This site on a sortase from Aeromicrobium posed a mixed chemical problem: its strands and loops set hydrophobic side chains among acidic and basic ones. An antibody Fv had to cover the nonpolar surface while finding partners for charges of both signs.

Target sequence: MSAAATLATFKAPLDACRGPVAIDVQEEGRPLLVSEHDYCGGAAWIPELDRGDVVELDGPGVDAGLYRVDVVDRHQRRDVFVRDLRPSADVVLQTCVSQTQLVLVALSKVPDRGV

Starting design: VH: EVQLQESGPSLVKPSQTLSLTCSVTGDSFRRRIYSWIRKFPGNKLEYMGYITFSDKQDYHPSLKSRISITRDTSKNQHYLQLSSVTTEDTATYYCANYVTGYWGEGTLVTVSA VL: DIVLTQSPATLSVTPGDSVSLSCRASQSVGVYLHWYQQKSHESPRLLIKYADELESGIPSRFSGSGSGTDFTLSINSVETEDFGMYFCQQLYTTLQTFGGGTKLEIK

Structures and binding effects here are a prediction model's best guesses, and none was measured. Numbering is sequential along each chain, not by an antibody scheme.

At the start, heavy Ile33, Tyr50, Tyr98 and Val99 covered the target's strand residues Val54 and Leu66. Heavy CDR-H2 faced the target's Glu56 and Asp58, light CDR-L1 met Arg68, and light CDR-L3 ran along the loop from Val110 to Arg113. Each variant was compared with the working design, the best one up to that point.

## Variant 1

Heavy S54Q + heavy Y98S + light L91F was predicted to be neutral, and the working design stood. Heavy Gln54 still reached the target's Glu56, but heavy Thr52 and Phe53 let go of it, and heavy Ser98 gave up the tyrosine's contact with Val54 and Leu66. Meanwhile, light Phe91 added packing against Arg68, and heavy Arg32 formed salt bridges with the target's Asp50 and Asp53. These gains may have offset the losses.

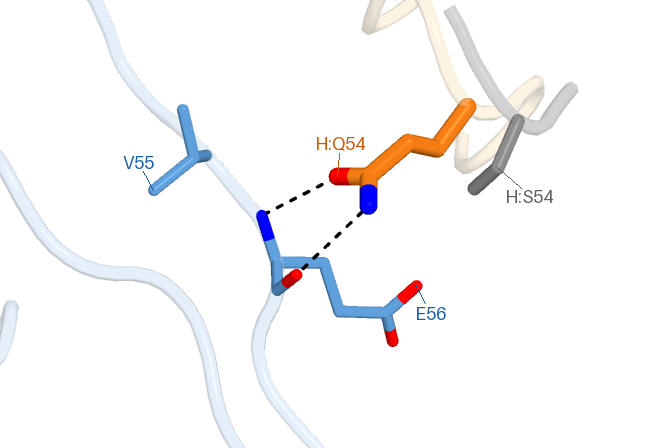
Heavy S54Q near target Val55 and Glu56, with the old binder laid onto the new pose, the old side chain gray, the new one orange and target residues blue. Only one of the repeated predictions is pictured each time, with dashes for its possible hydrogen bonds; the discussion ignores those that don't recur across predictions.

## Variant 2

Heavy V99T + light Y32L + light Y92W ranked worse and was dropped. Heavy Thr99 left the target's Val54 and only grazed Gly52. Light Leu32 still lay against Arg68 but, lacking a hydroxyl, lost the hydrogen bond to Asp70. Light Trp92 met Pro111 as the tyrosine had. Either loss could have contributed.

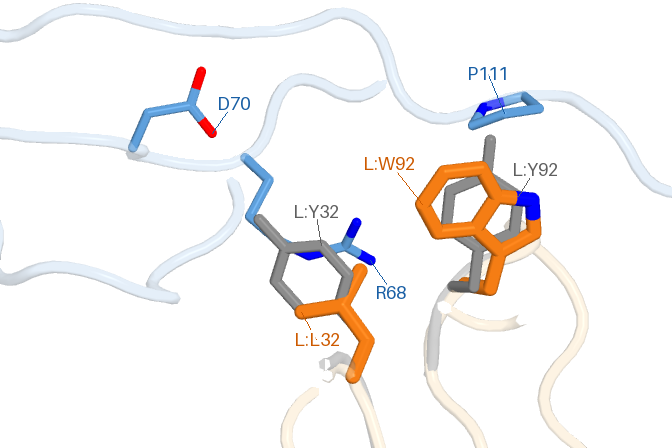
Light Y92W and Y32L with target Arg68, Asp70 and Pro111.

## Variant 3

Heavy K56R + light Y32D + light T93V was predicted to strengthen binding and became the working design. Light Asp32 traded the tyrosine's packing and its hydrogen bond to the target's Asp70 for a salt bridge with Arg68, a natural partner for a carboxylate. Heavy Arg56 kept the bridge to Asp58 but not to Glu56, and light Val93 stayed against Arg113. Heavy Ile33 also gained contact with Val54 and Val55. The new charge pair was a plausible contributor, though no mutation was tested alone.

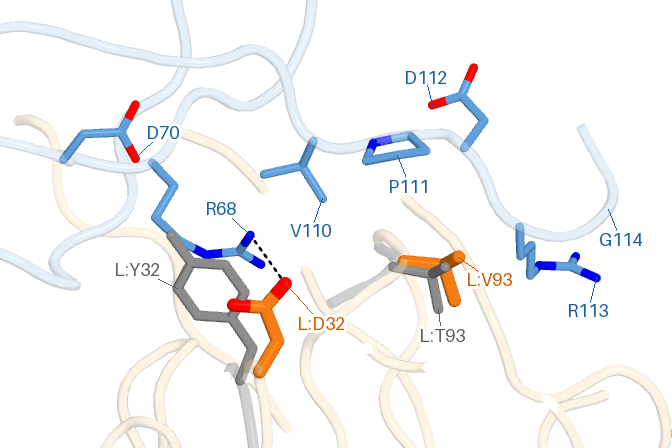
Light T93V and Y32D with target Arg68, Asp70 and the loop from Val110 to Gly114.

## Variant 4

Heavy D58R was predicted to be advantageous and was carried forward. The aspartate in CDR-H2 had paired with the target's Arg113, and the arginine paired with neighboring Asp112 instead. Light Gln27 now reached Gly114 and the backbone of Val115, light Thr94 hydrogen-bonded to Asp112, and heavy Lys64 no longer sat near the like charge of Arg113. The charge reversal apparently let this target loop settle more favorably against both chains.

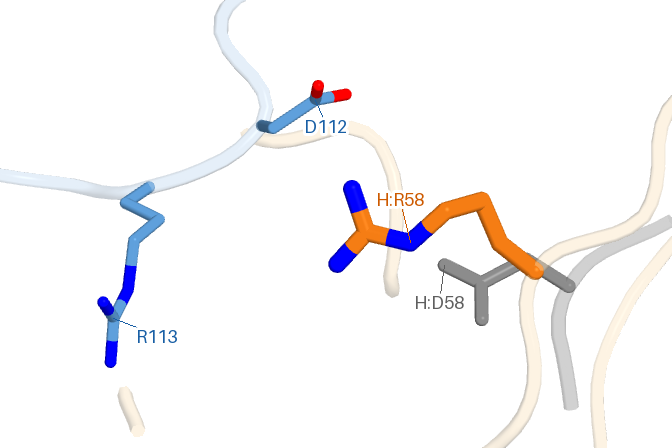
Heavy D58R with target Asp112 and Arg113.

## Variant 5

Heavy F29P + heavy Y34F was predicted to be tolerated, without displacing the working design. In CDR-H1, Phe29 had only brushed the target's helical Trp45 and Glu48, and proline made no lasting contact. Neither residue at heavy position 34 engaged the target, so there seemed little to lose.

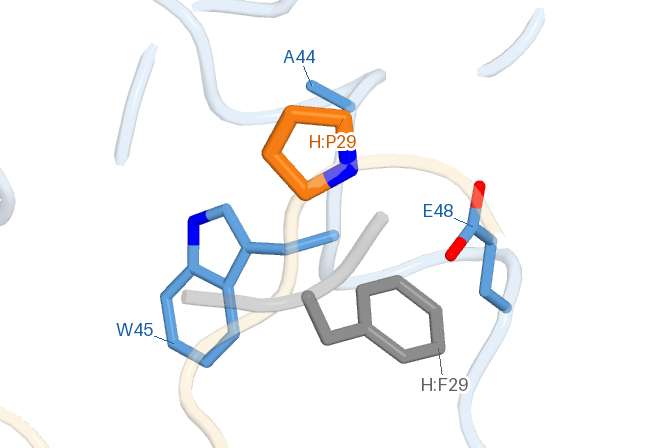
Heavy F29P with target Ala44, Trp45 and Glu48.

## Variant 6

Light T94V ranked about level with the working design and was not adopted. Valine, close to threonine in shape, preserved the packing with the target's Leu66, Val110 and Asp112 and the backbone hydrogen bond with Pro111. The hydroxyl's bond to Asp112 disappeared at no evident cost, suggesting that shape and backbone placement mattered more here.

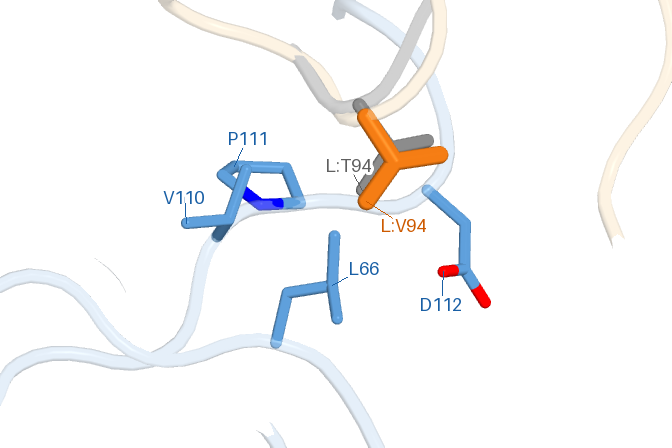
Light T94V with target Leu66, Val110, Pro111 and Asp112.

## Variant 7

Heavy Y98F + light Y50T + light V93I was predicted to weaken binding and was set aside. Heavy Phe98 and light Ile93 retained their predecessors' contacts. In CDR-L2, however, Tyr50 had rested against and hydrogen-bonded to both the target's Arg68 and the backbone of Gly52, whereas the short threonine merely skimmed Arg51. That loss was the likeliest cause, though it was not isolated.

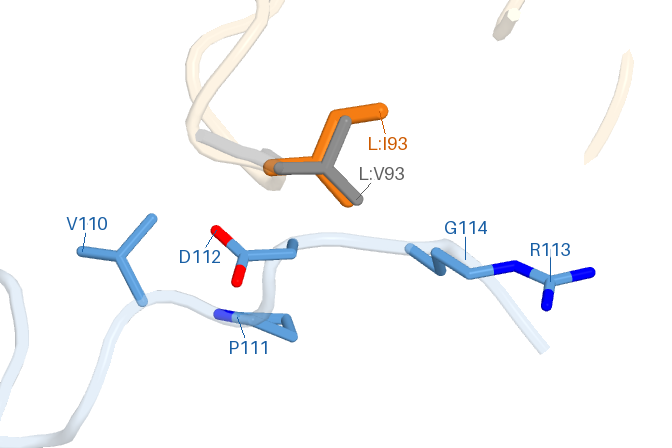
Light V93I with the target loop from Val110 to Gly114.

## Variant 8

With heavy T100G + light T94V, the predicted effect was beneficial, and both mutations entered the working design. Light Val94 behaved as in variant 6, where it had been neutral alone. This pointed to heavy Gly100 in CDR-H3, or to the combination. Neither threonine nor glycine there made a steady contact with the target, so contacts did not explain the gain. Glycine's backbone freedom may have helped.

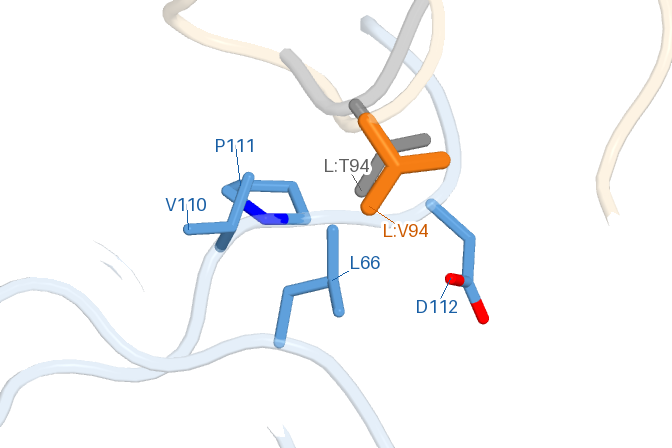
Light T94V with target Leu66 and Val110 to Asp112.

## Variant 9

Heavy F29N + heavy Y98L + light Y50L ranked far worse and was discarded. Heavy Phe29 had by now settled against the target's Trp45 and Leu49, and asparagine kept only Trp45. Heavy Leu98 lost Leu66, while heavy Ile33 came away from Val54, Val55 and Leu66. Light Leu50 touched Arg51 and Gly52 but could not supply the tyrosine's hydrogen bonds. Both the hydrophobic cover and its polar border had thinned.

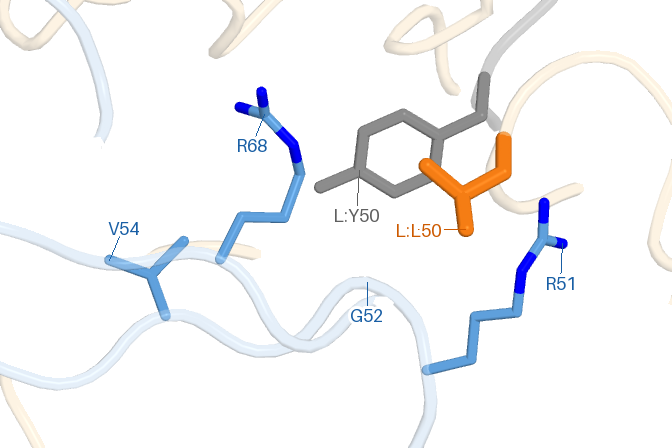
Light Y50L with target Arg51, Gly52, Val54 and Arg68.

## Variant 10

Heavy R31Y + light D32Y was predicted to be deleterious, leaving the working design unchanged. Heavy Tyr31 lost the arginine's contact with the target's Trp45. Restoring tyrosine at light position 32 kept the packing against Arg68 but removed the salt bridge, and light Tyr50 lost its hydrogen bond to the same arginine. This fitted a preference for aspartate, although the heavy mutation could also have been responsible.

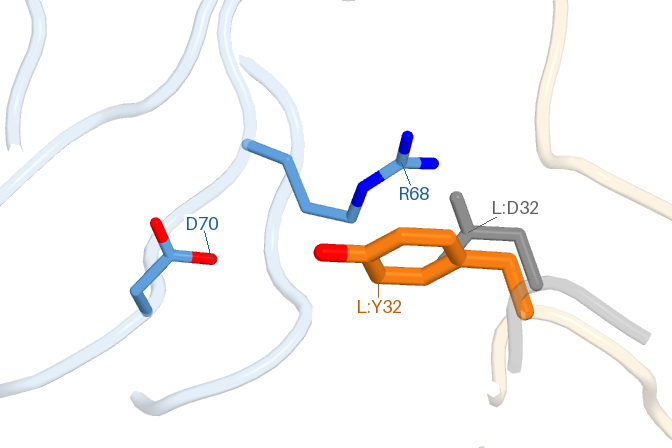
Light D32Y with target Arg68 and Asp70.

## Variant 11

Heavy R56Y + heavy Y98D + light D32E was predicted to be severely damaging and was rejected. The complex could not be modelled with confidence, so new contacts could not be read. On chemical grounds, heavy Tyr56 removed the positive charge that had come to pair with both Glu56 and Asp58 on the target. Heavy Asp98 put a carboxylate where a ring had covered Val54 and Leu66. Either could have been costly.

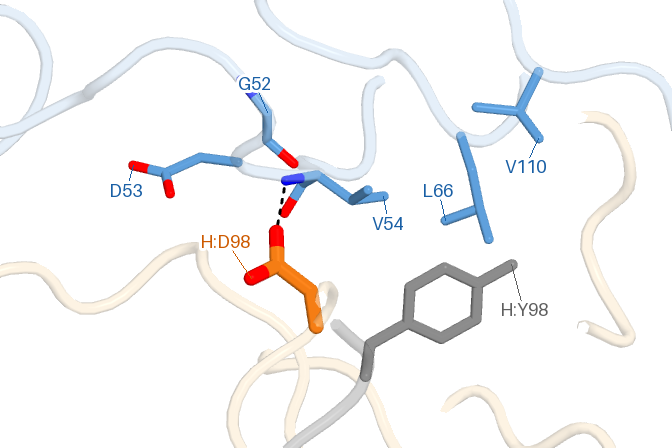
Heavy Y98D with target Gly52, Asp53, Val54, Leu66 and Val110.

## Variant 12

Heavy Y98L alone ranked far worse and was not kept. Leucine held the target's Val54 but lost Leu66, heavy Ile33 withdrew from Val54 and Val55, and light Asp32 packed less against Arg68. This mutation could therefore account for much of variant 9. Hydrophobicity was evidently not enough, and the ring probably helped seat its neighbors. Serine had been tolerated in variant 1, but in an earlier design and with other mutations and new salt bridges that may have compensated.

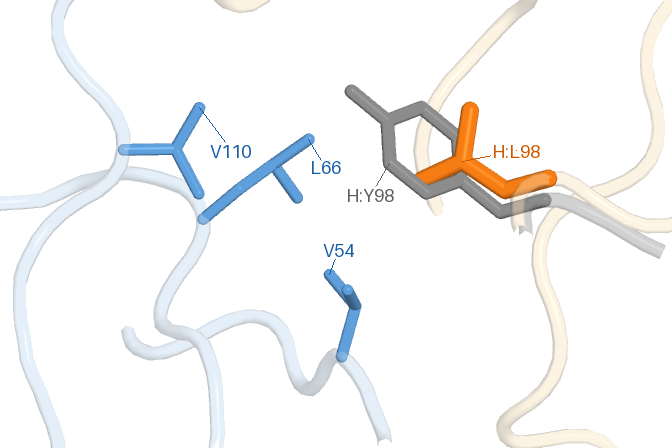
Heavy Y98L with target Val54, Leu66 and Val110.

## Variant 13

For heavy V99T, the prediction was neutral, so valine stayed. The similarly branched threonine kept the contact with the target's Val54. It had lost that contact in variant 2, which suggested that the accompanying mutations or the earlier background lay behind that poorer result.

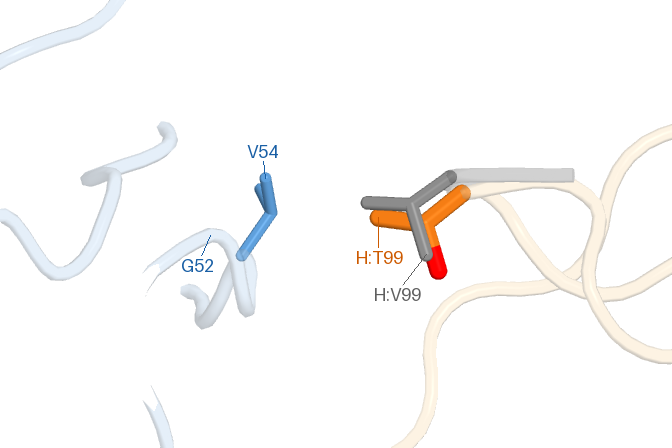
Heavy V99T with target Gly52 and Val54.

## Variant 14

Heavy F53L + light V93T + light V94T was predicted to weaken binding and was abandoned. Heavy Leu53 gained a backbone hydrogen bond to the target's Glu56, and light Thr94 regained its bond to Asp112. But light Thr93 lost Pro111, heavy Ile33 lost Val54 and Val55, and light Gln27 released Val115. The added hydrogen bonds apparently did not repay these losses, which could not be assigned to one mutation.

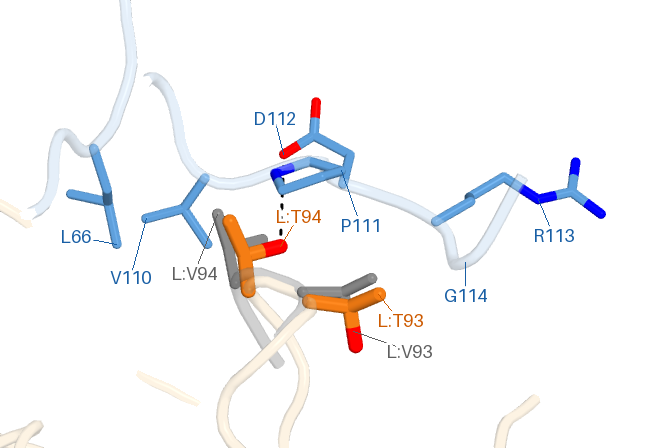
Light V94T and V93T with target Leu66 and the loop from Val110 to Gly114.

## Variant 15

Heavy F29Y + light D32E ranked worse and was not carried forward. Heavy Tyr29 no longer lay against the target's Trp45 and Leu49. The longer light Glu32 kept the salt bridge with Arg68, but light Tyr50 lost its hydrogen bond to that residue. Even these conservative mutations disturbed the modelled fit, though their shares were unresolved.

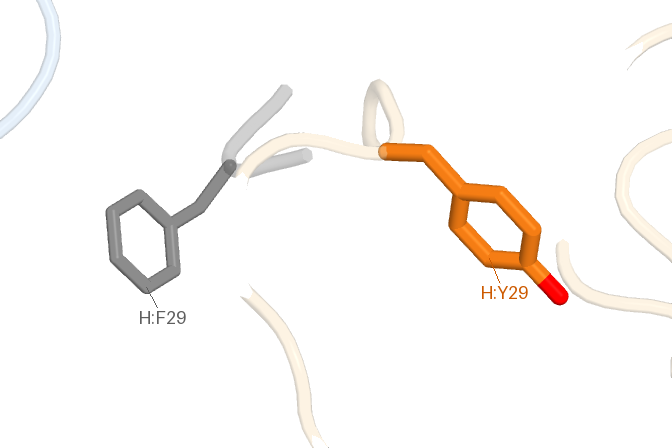
Heavy F29Y, with the old binder laid onto the new pose and no target residue near enough to draw.

## The resulting design

The best design was variant 8, which carried heavy K56R + D58R + T100G and light Y32D + T93V + T94V. It ranked far better than the start, with a confidently predicted interface.

Final design: VH: EVQLQESGPSLVKPSQTLSLTCSVTGDSFRRRIYSWIRKFPGNKLEYMGYITFSDRQRYHPSLKSRISITRDTSKNQHYLQLSSVTTEDTATYYCANYVGGYWGEGTLVTVSA VL: DIVLTQSPATLSVTPGDSVSLSCRASQSVGVDLHWYQQKSHESPRLLIKYADELESGIPSRFSGSGSGTDFTLSINSVETEDFGMYFCQQLYVVLQTFGGGTKLEIK

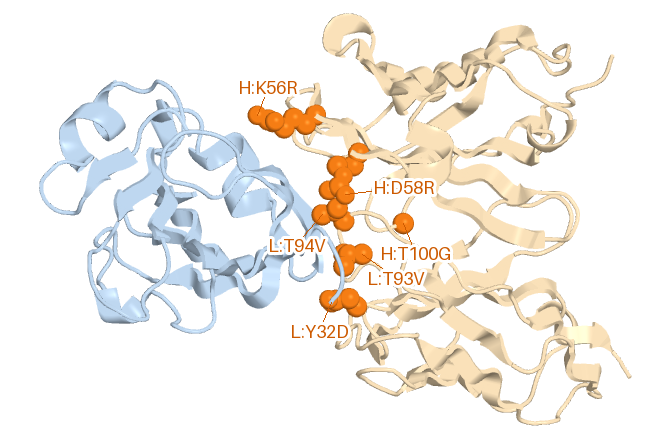
The whole final complex, with the target pale blue, the binder pale orange and side chains that differ from the start as orange spheres.

The predictions favored covering the target's Val54 and Leu66 with tyrosine at heavy 98, supported by heavy Ile33, Tyr50 and valine or threonine at 99. Along the target's Val110 to Arg113 loop, they favored small branched side chains at light 93 and 94, with the backbone of 94 bonded to Pro111.

Around this core they favored matched charges, most clearly heavy Arg58 against the target's Asp112. Heavy Arg56 against Glu56 and Asp58, light Asp32 and Tyr50 around Arg68, and glycine at heavy 100 were supported only by combined mutations.

The clearest thing to avoid was leucine at heavy 98. With less certainty, the predictions also disfavored an acid there, removing the charge at heavy 56, and replacing light Tyr50 or Asp32. New hydrogen bonds were a poor trade when heavy Ile33 lost its hold on the target's hydrophobic strand.